The target is a DUF1579 domain-containing protein from Chitinophaga lutea, possibly a single domain of it. The binding site spans several β-strands and their neighbouring loops.

Target sequence: MAHMPMAAEWFRFIFTAYSISSHMQRNPALETLVGTWRTTGQLVADPSRQLEGTDSYEWYEGSSLLLHRIAVTMGTEPVIGLEIISYDEELRHFSMHHFDAAGRLQVSAGSFHDNAWTFTSASERGIFTFSSNAQVLSGTWEKLSDNNKWEPWLAVRLEKQ

The binder is a nanobody, and both chains are numbered sequentially, without an antibody numbering scheme.

Starting nanobody sequence: QVQLQESGGGLVMTGGSLRLSCAVSGRISYLFGLAWFRQAPGKEREFVSGMRVFTEGTYSADSVKDRFTISRDKTKNTVYLQMNSLKPEDTAVYYCAARRLGVGDDSDGPENYDYWGQGTQVTVSS

The two are predicted to dock like this:
Amino acid sequence: MAHMPMAAEWFRFIFTAYSISSHMQRNPALETLVGTWRTTGQLVADPSRQLEGTDSYEWYEGSSLLLHRIAVTMGTEPVIGLEIISYDEELRHFSMHHFDAAGRLQVSAGSFHDNAWTFTSASERGIFTFSSNAQVLSGTWEKLSDNNKWEPWLAVRLEKQ
Amino acid sequence: QVQLQESGGGLVMTGGSLRLSCAVSGRISYLFGLAWFRQAPGKEREFVSGMRVFTEGTYSADSVKDRFTISRDKTKNTVYLQMNSLKPEDTAVYYCAARRLGVGDDSDGPENYDYWGQGTQVTVSS
């Protein structure tokens, strides 16, 4: 590399300033999720309808972003998803952006307290509690019905691998 | 974050009608609910009518459920309160409010709402 152009120097400066800003501290609550989990579950209304698969959480490179991969099967139907999780300092909640297999986005807010995660979207919510040894995370998803009532629909259990 | 701006208040005779508007702007993707509250002099702020953003289901306090209707125009990001058959006891400052995903409990108390407008006065004369 003989000589750097002026545009490259400006780009490096802007990148450095942005990188310092984007290397905010990782929120330690997210560390409770890190790892690979064996997932099982069943429909509340029909427990013979079961799901099985994996959920994995990992920090994306050296960033404060947590990458969540969902790969489960309900009966014979695969359900995959990709979720990006971060802490929003302004809103003071965990920001969750979930993309399904078709690329459809669902936005959720998360909170952690009393050894439990609460996840809430506009149409679904769930409270998931850790076992005493933190090797199991379990809870029940609820759907918001046409009558504006939260109805349990999917019970889930994650076991750390 | 989220800004709420009410308009449409004023003086109206008993039996009359009035429509309030609330412009909603900012980071609205994390909103769960929108509502109208009111506060008469010397009283606590009370829930009037609300809606869930996703289902658009609406609900109103018993005292107004037959006379007031909340609605929303998504293309203009505007929430409305249509008030019919107005009574002197409806006289109050009316506030537009919004609540975020996962904040508060399932009740309609004002403590569960994160964002508030400045209010608009409604006066119903006999």

All structures and binding outcomes here are computed estimates, and none has been measured. Each variant adds substitutions to the current lead, initially the starting nanobody, and is compared with it.

Problem: Is G102T a predicted gain, loss or neutral change for binding?

Solution: A predicted loss. The binder's G102, in CDR3, only grazes target T120, yet with threonine the complex cannot be modelled reliably. The loop may need glycine's small size or backbone freedom. The lead is unchanged.

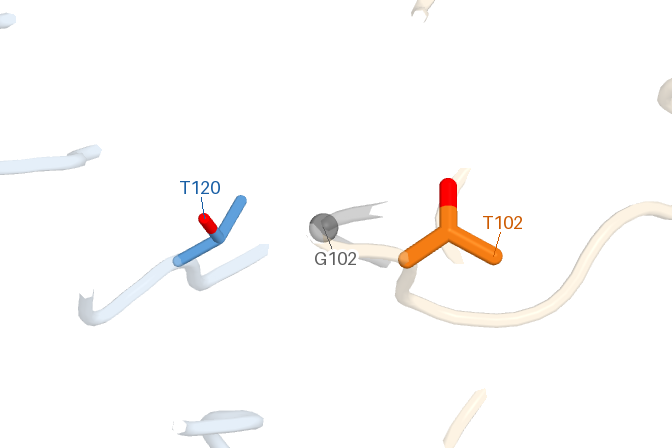
G102T near target T120, with the old side chain gray, the new one orange and target residues blue. These views use one predicted model apiece and draw its polar contacts as dashes; only those that persist from model to model count as bonds in the text.

Problem: Is the R27K variant expected to keep, gain or lose binding?

Solution: It is expected to lose binding and is dropped. In CDR1, R27 forms salt bridges with target D88 and E90 and rests against target L91. Lysine keeps the charge but leaves the binder's placement uncertain, suggesting that arginine's broad guanidinium group better spans these acidic side chains.

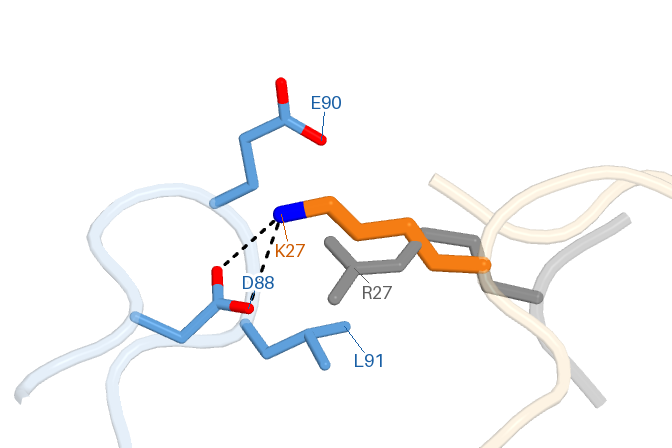
R27K with target D88, E90 and L91.

Problem: Does F32V rate as positive, negative or null for predicted affinity?

Solution: Negative, most likely, so F32 stays. This CDR1 ring lies against target W150, and the valine variant yields no dependable model. A short, branched side chain may fail to reach the tryptophan.

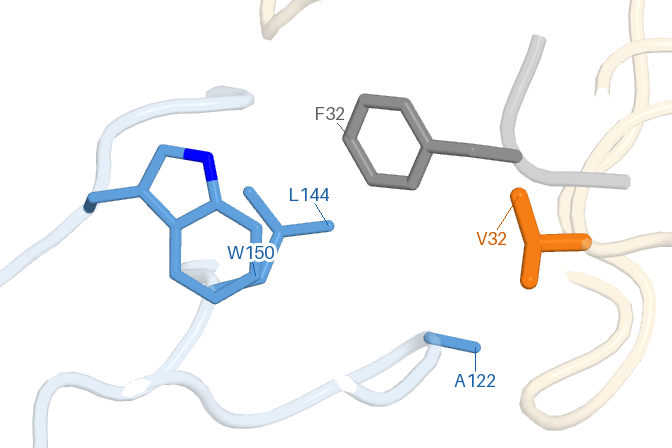
F32V with target A122, L144 and W150.

Problem: Is F54A predicted to favour or disfavour binding?

Solution: It is predicted to favour binding and becomes the current lead. At this CDR2 position, alanine contacts target A122 and S123 just as phenylalanine does, and the binder's F32 now reaches A122 too. Removing the ring may let the binder settle closer to this target loop.

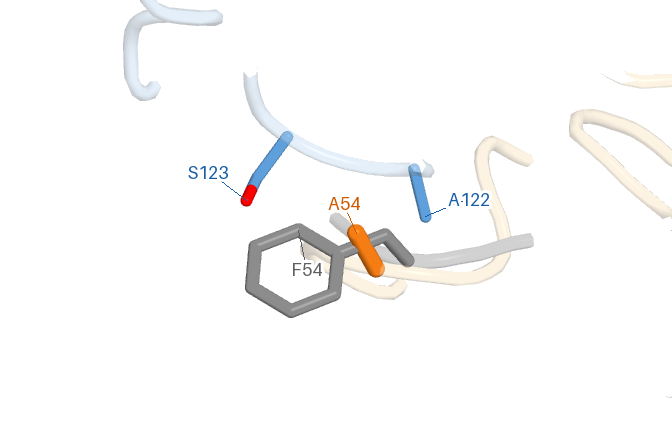
F54A with target A122 and S123.

Problem: Which label fits S29G+T55S+Y59I+L101N for binding: gain, loss or neutral?

Solution: A large predicted loss, with no trustworthy complex, so the lead stands. In the lead, S29 in CDR1 skims target V107, while T55 and Y59 in CDR2 brush the region around target N148. L101 in CDR3 is far more engaged, nestling against target S108, A109, T120, S121 and A122. Making it polar is a plausible cause, but this variant cannot separate the substitutions.

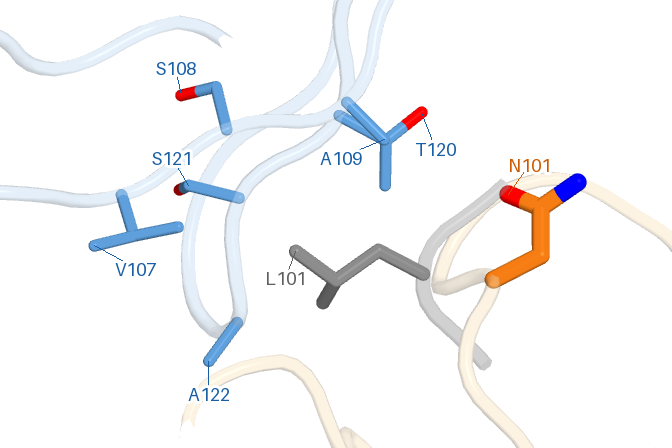
L101N, with the variant laid onto the earlier design's pose, beside target V107, S108, A109, T120, S121 and A122.

Problem: Would R100V be expected to keep, gain or lose binding?

Solution: It is expected to lose a great deal and is set aside. R100 in CDR3 lies along target L91 and hydrogen-bonds to its backbone. Valine has neither that reach nor a side-chain donor, which may be why no convincing binding mode emerges.

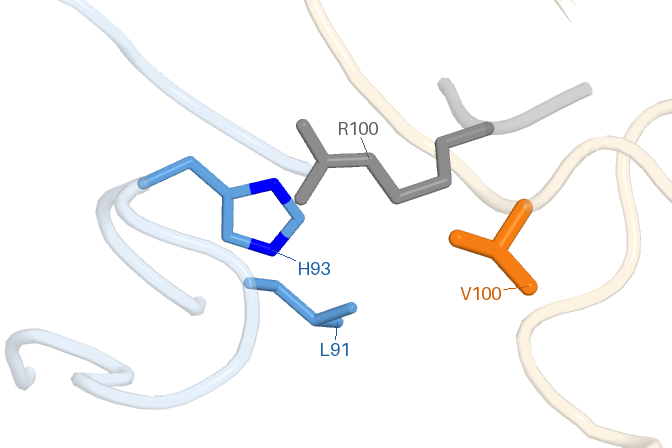
R100V with target L91 and H93.

Problem: How does V103L rate for affinity: positive, negative or null?

Solution: Positive, by prediction, and it joins F54A in the current lead. V103 in CDR3 makes no consistent target contact. Leucine sits against target T118, T120, R125 and I127, and its backbone hydrogen-bonds to R125. The longer hydrophobic side chain apparently reaches a patch that valine misses.

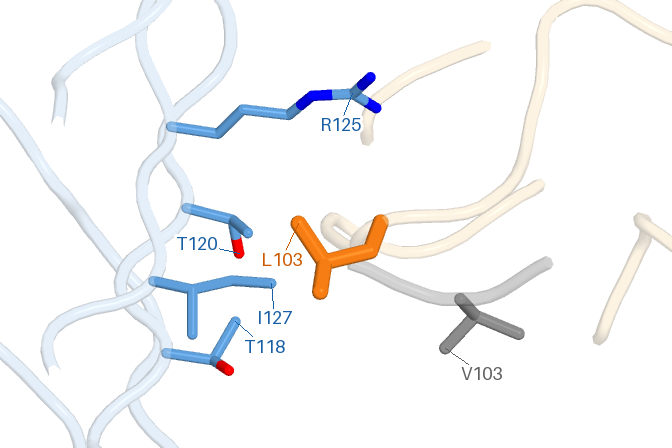
V103L, with the old binder laid onto the new pose, beside target T118, T120, R125 and I127.

Problem: Does the modelling suggest that G104T favours or disfavours binding?

Solution: It disfavours predicted binding and is not kept here. The backbone of G104 in CDR3 hydrogen-bonds to target R125, whereas threonine has no lasting contact. The binder's L101 also loses target T120, and its L103 loses target T118 and the backbone bond to R125. This suggests that the loop shifts in this setting.

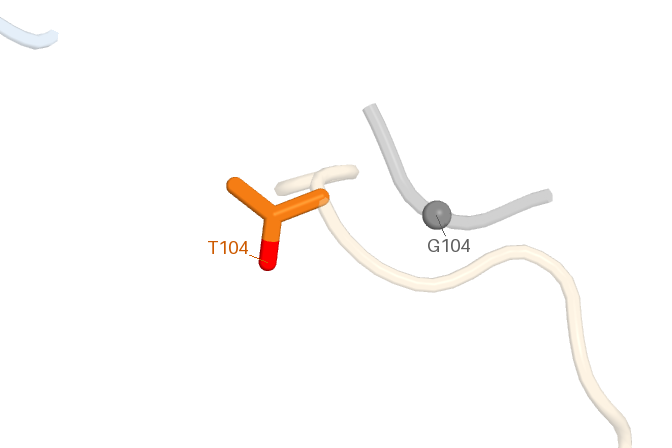
G104T, with no target residue close enough to be drawn.

Problem: On the lead carrying F54A+V103L, is G102T a gain, loss or neutral change?

Solution: Again a predicted loss, so glycine stays. G102 lightly touches target T120 and R125, and threonine only T120. The binder's D106 gains a hydrogen bond to target W150, but its R100 loses one to target H93 and its L103 loses the backbone bond to R125. The cost seems to fall on neighbouring CDR3 residues.

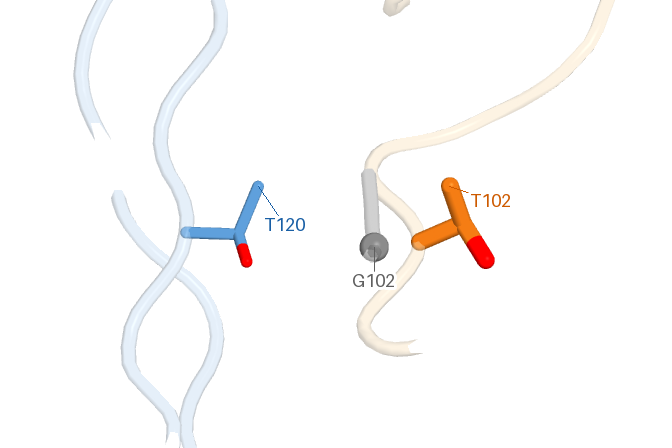
G102T with target T120.

Problem: Is S29E+Y30S+R100G+D106E expected to keep, gain or lose binding?

Solution: It is expected to lose heavily, cannot be placed reliably, and is discarded. The binder's S29 and D106 are peripheral in the lead. Y30 in CDR1, however, covers target L91, H93, S95 and V107 and hydrogen-bonds to target S95 and H97, while the binder's R100 bonds to L91 and H93. Serine and glycine remove most of both side chains, though no single substitution can be blamed.

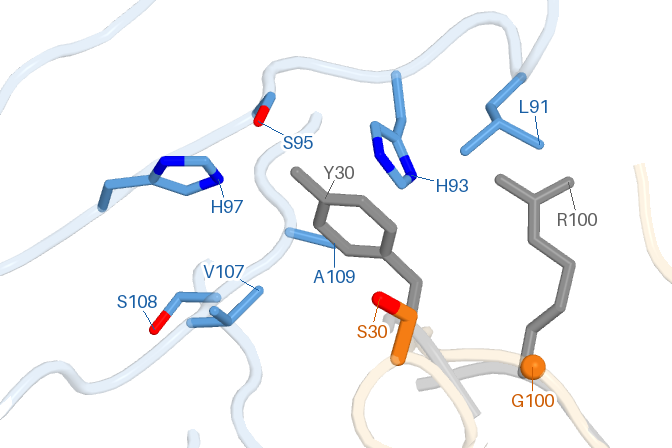
Y30S+R100G, with the variant laid onto the earlier design's pose, beside target L91, H93, S95, H97, V107, S108 and A109.

Problem: Is the predicted effect of L101S on affinity positive, negative or null?

Solution: Strongly negative in the prediction, so L101 stays. Leucine covers the small target residues S108, A109, T120, S121 and A122, and serine gives no credible complex. As with the earlier variant containing L101N, the inference is that this surface wants hydrophobic bulk, despite its hydroxyl groups.

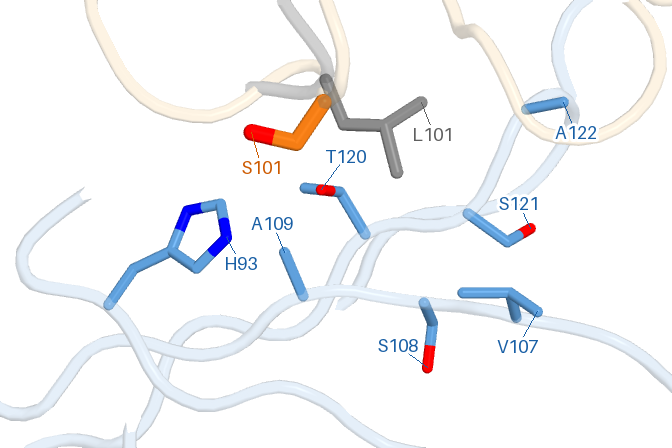
L101S with target H93, V107, S108, A109, T120, S121 and A122.

Problem: Is F32V+R52V+R100I+G102V predicted to favour or disfavour binding?

Solution: It is predicted to disfavour binding greatly, and the lead stands. In the lead, F32 meets target A122, L144 and W150, and R52 in CDR2 meets target L144 and hydrogen-bonds to target N148. The variant shortens both, removes the donors of the binder's R100 and adds bulk at its G102. The resulting model is too uncertain to interpret, and any of these changes could contribute.

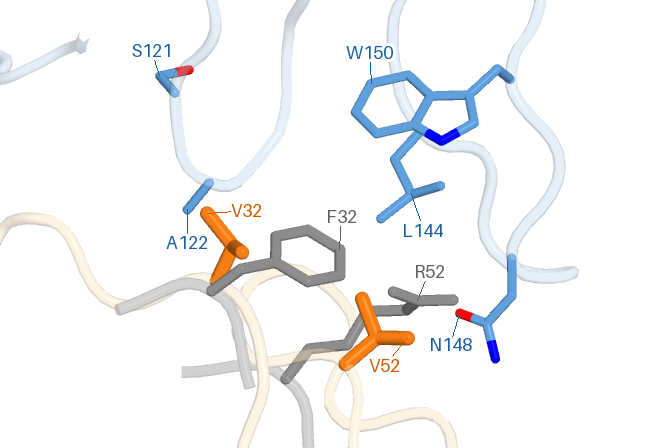
F32V+R52V with target S121, A122, L144, N148 and W150.

Problem: Should G102K be labelled a gain, loss or neutral change for binding?

Solution: A large predicted loss, and it is dropped. Lysine merely grazes target T120, without glycine's slight contact with target R125. The binder's D106 gains a hydrogen bond to target W150, but its Y30 loses the bond to target H97, its F32 leaves target A122 and its L103 leaves T120. As with threonine, a side chain here seems to disturb the fit, and a positive charge near R125 may add to the cost.

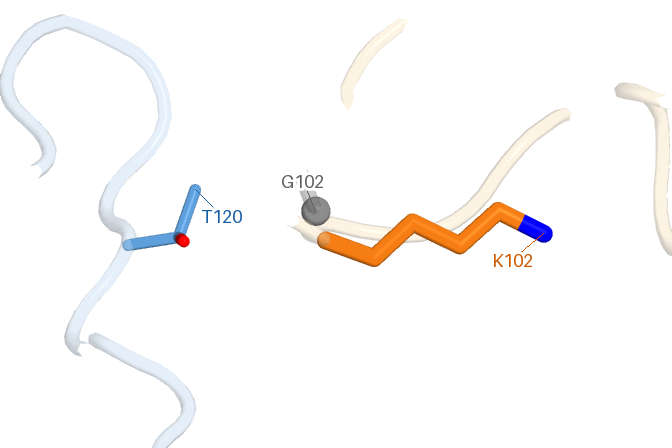
G102K with target T120.

Problem: Is the L103N variant likely to keep, gain or lose binding?

Solution: It is predicted to lose binding, so leucine stays. Asparagine is similar in size but keeps no stable hold on target T118, T120, R125 or I127. The binder's L101 also loses T120, although its D106 gains a salt bridge to R125 and a hydrogen bond to target W150. Together with valine, this suggests that position 103 needs both reach and hydrophobicity.

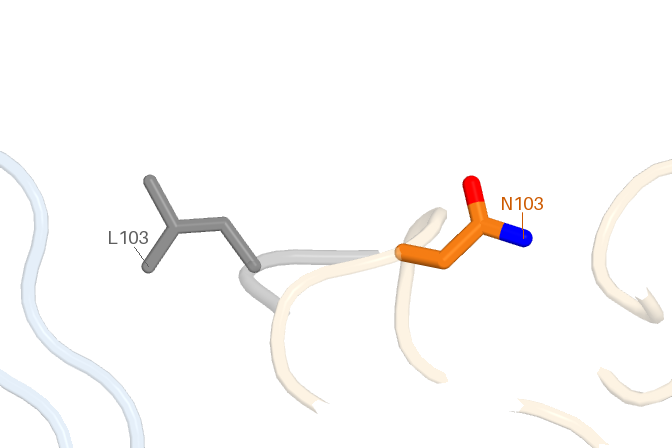
L103N, with the old binder laid onto the new pose and no target residue close enough to be drawn.

Problem: Does F32L+R52Y+G104T+D108E rate as positive, negative or null for affinity?

Solution: Strongly positive, by prediction, and it becomes the current lead. The binder's L32 keeps target A122 and W150 but loses target L144. Its Y52 lies against L144 and target N148 without arginine's hydrogen bond, while its T58 backbone gains a bond to N148. In CDR3, T104 only skims target R125, giving up glycine's backbone bond, and neither D108 nor E108 holds a target contact. The contacts do not clearly explain so large a gain, and no substitution can take sole credit. G104T is unfavourable alone, so it is either outweighed or better tolerated here.

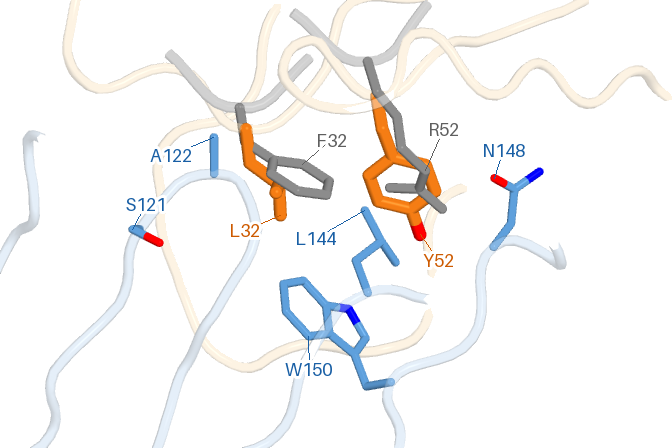
F32L+R52Y with target S121, A122, L144, N148 and W150.

The best design overall carries F32L+R52Y+F54A+V103L+G104T+D108E. It has a confidently modelled interface and far better predicted binding than the start.

Final nanobody sequence: QVQLQESGGGLVMTGGSLRLSCAVSGRISYLLGLAWFRQAPGKEREFVSGMYVATEGTYSADSVKDRFTISRDKTKNTVYLQMNSLKPEDTAVYYCAARRLGLTDDSEGPENYDYWGQGTQVTVSS

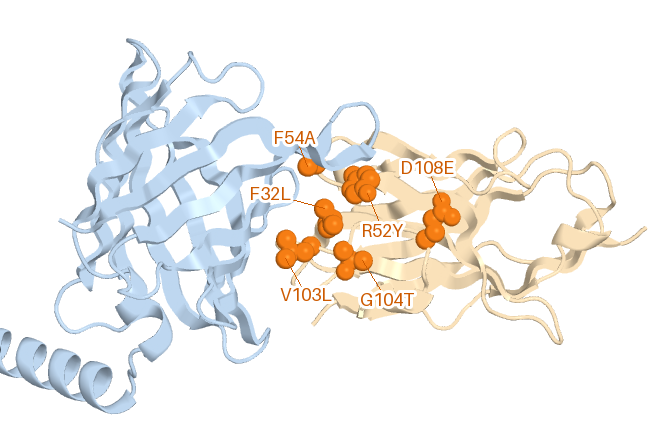
The whole final complex, with the target pale blue, the binder pale orange and side chains that differ from the start as orange spheres.

Around the target's D88, E90 and L91, the predictions favour arginines: binder R27 for the salt bridges and binder R100 for hydrogen bonds to the L91 backbone and target H93. The binder's Y30 covers the adjoining strand surface, although it is never varied alone.

On the strands around target T120 and I127, the predictions favour leucines at binder positions 101 and 103, with glycine between them. The binder's D105 pairs with target R125 in the final model. Alanine at binder position 54 suits the target's A122 and S123 loop better than phenylalanine. Target W150 appears to want phenylalanine or leucine at binder position 32, and target L144 and N148 accommodate tyrosine at binder position 52, though L32 and Y52 are supported only in combination.

The binder changes to avoid, by these predictions, are lysine at 27, valine at 32 or 100, added bulk at 102, and small or polar replacements for the leucines at 101 and 103.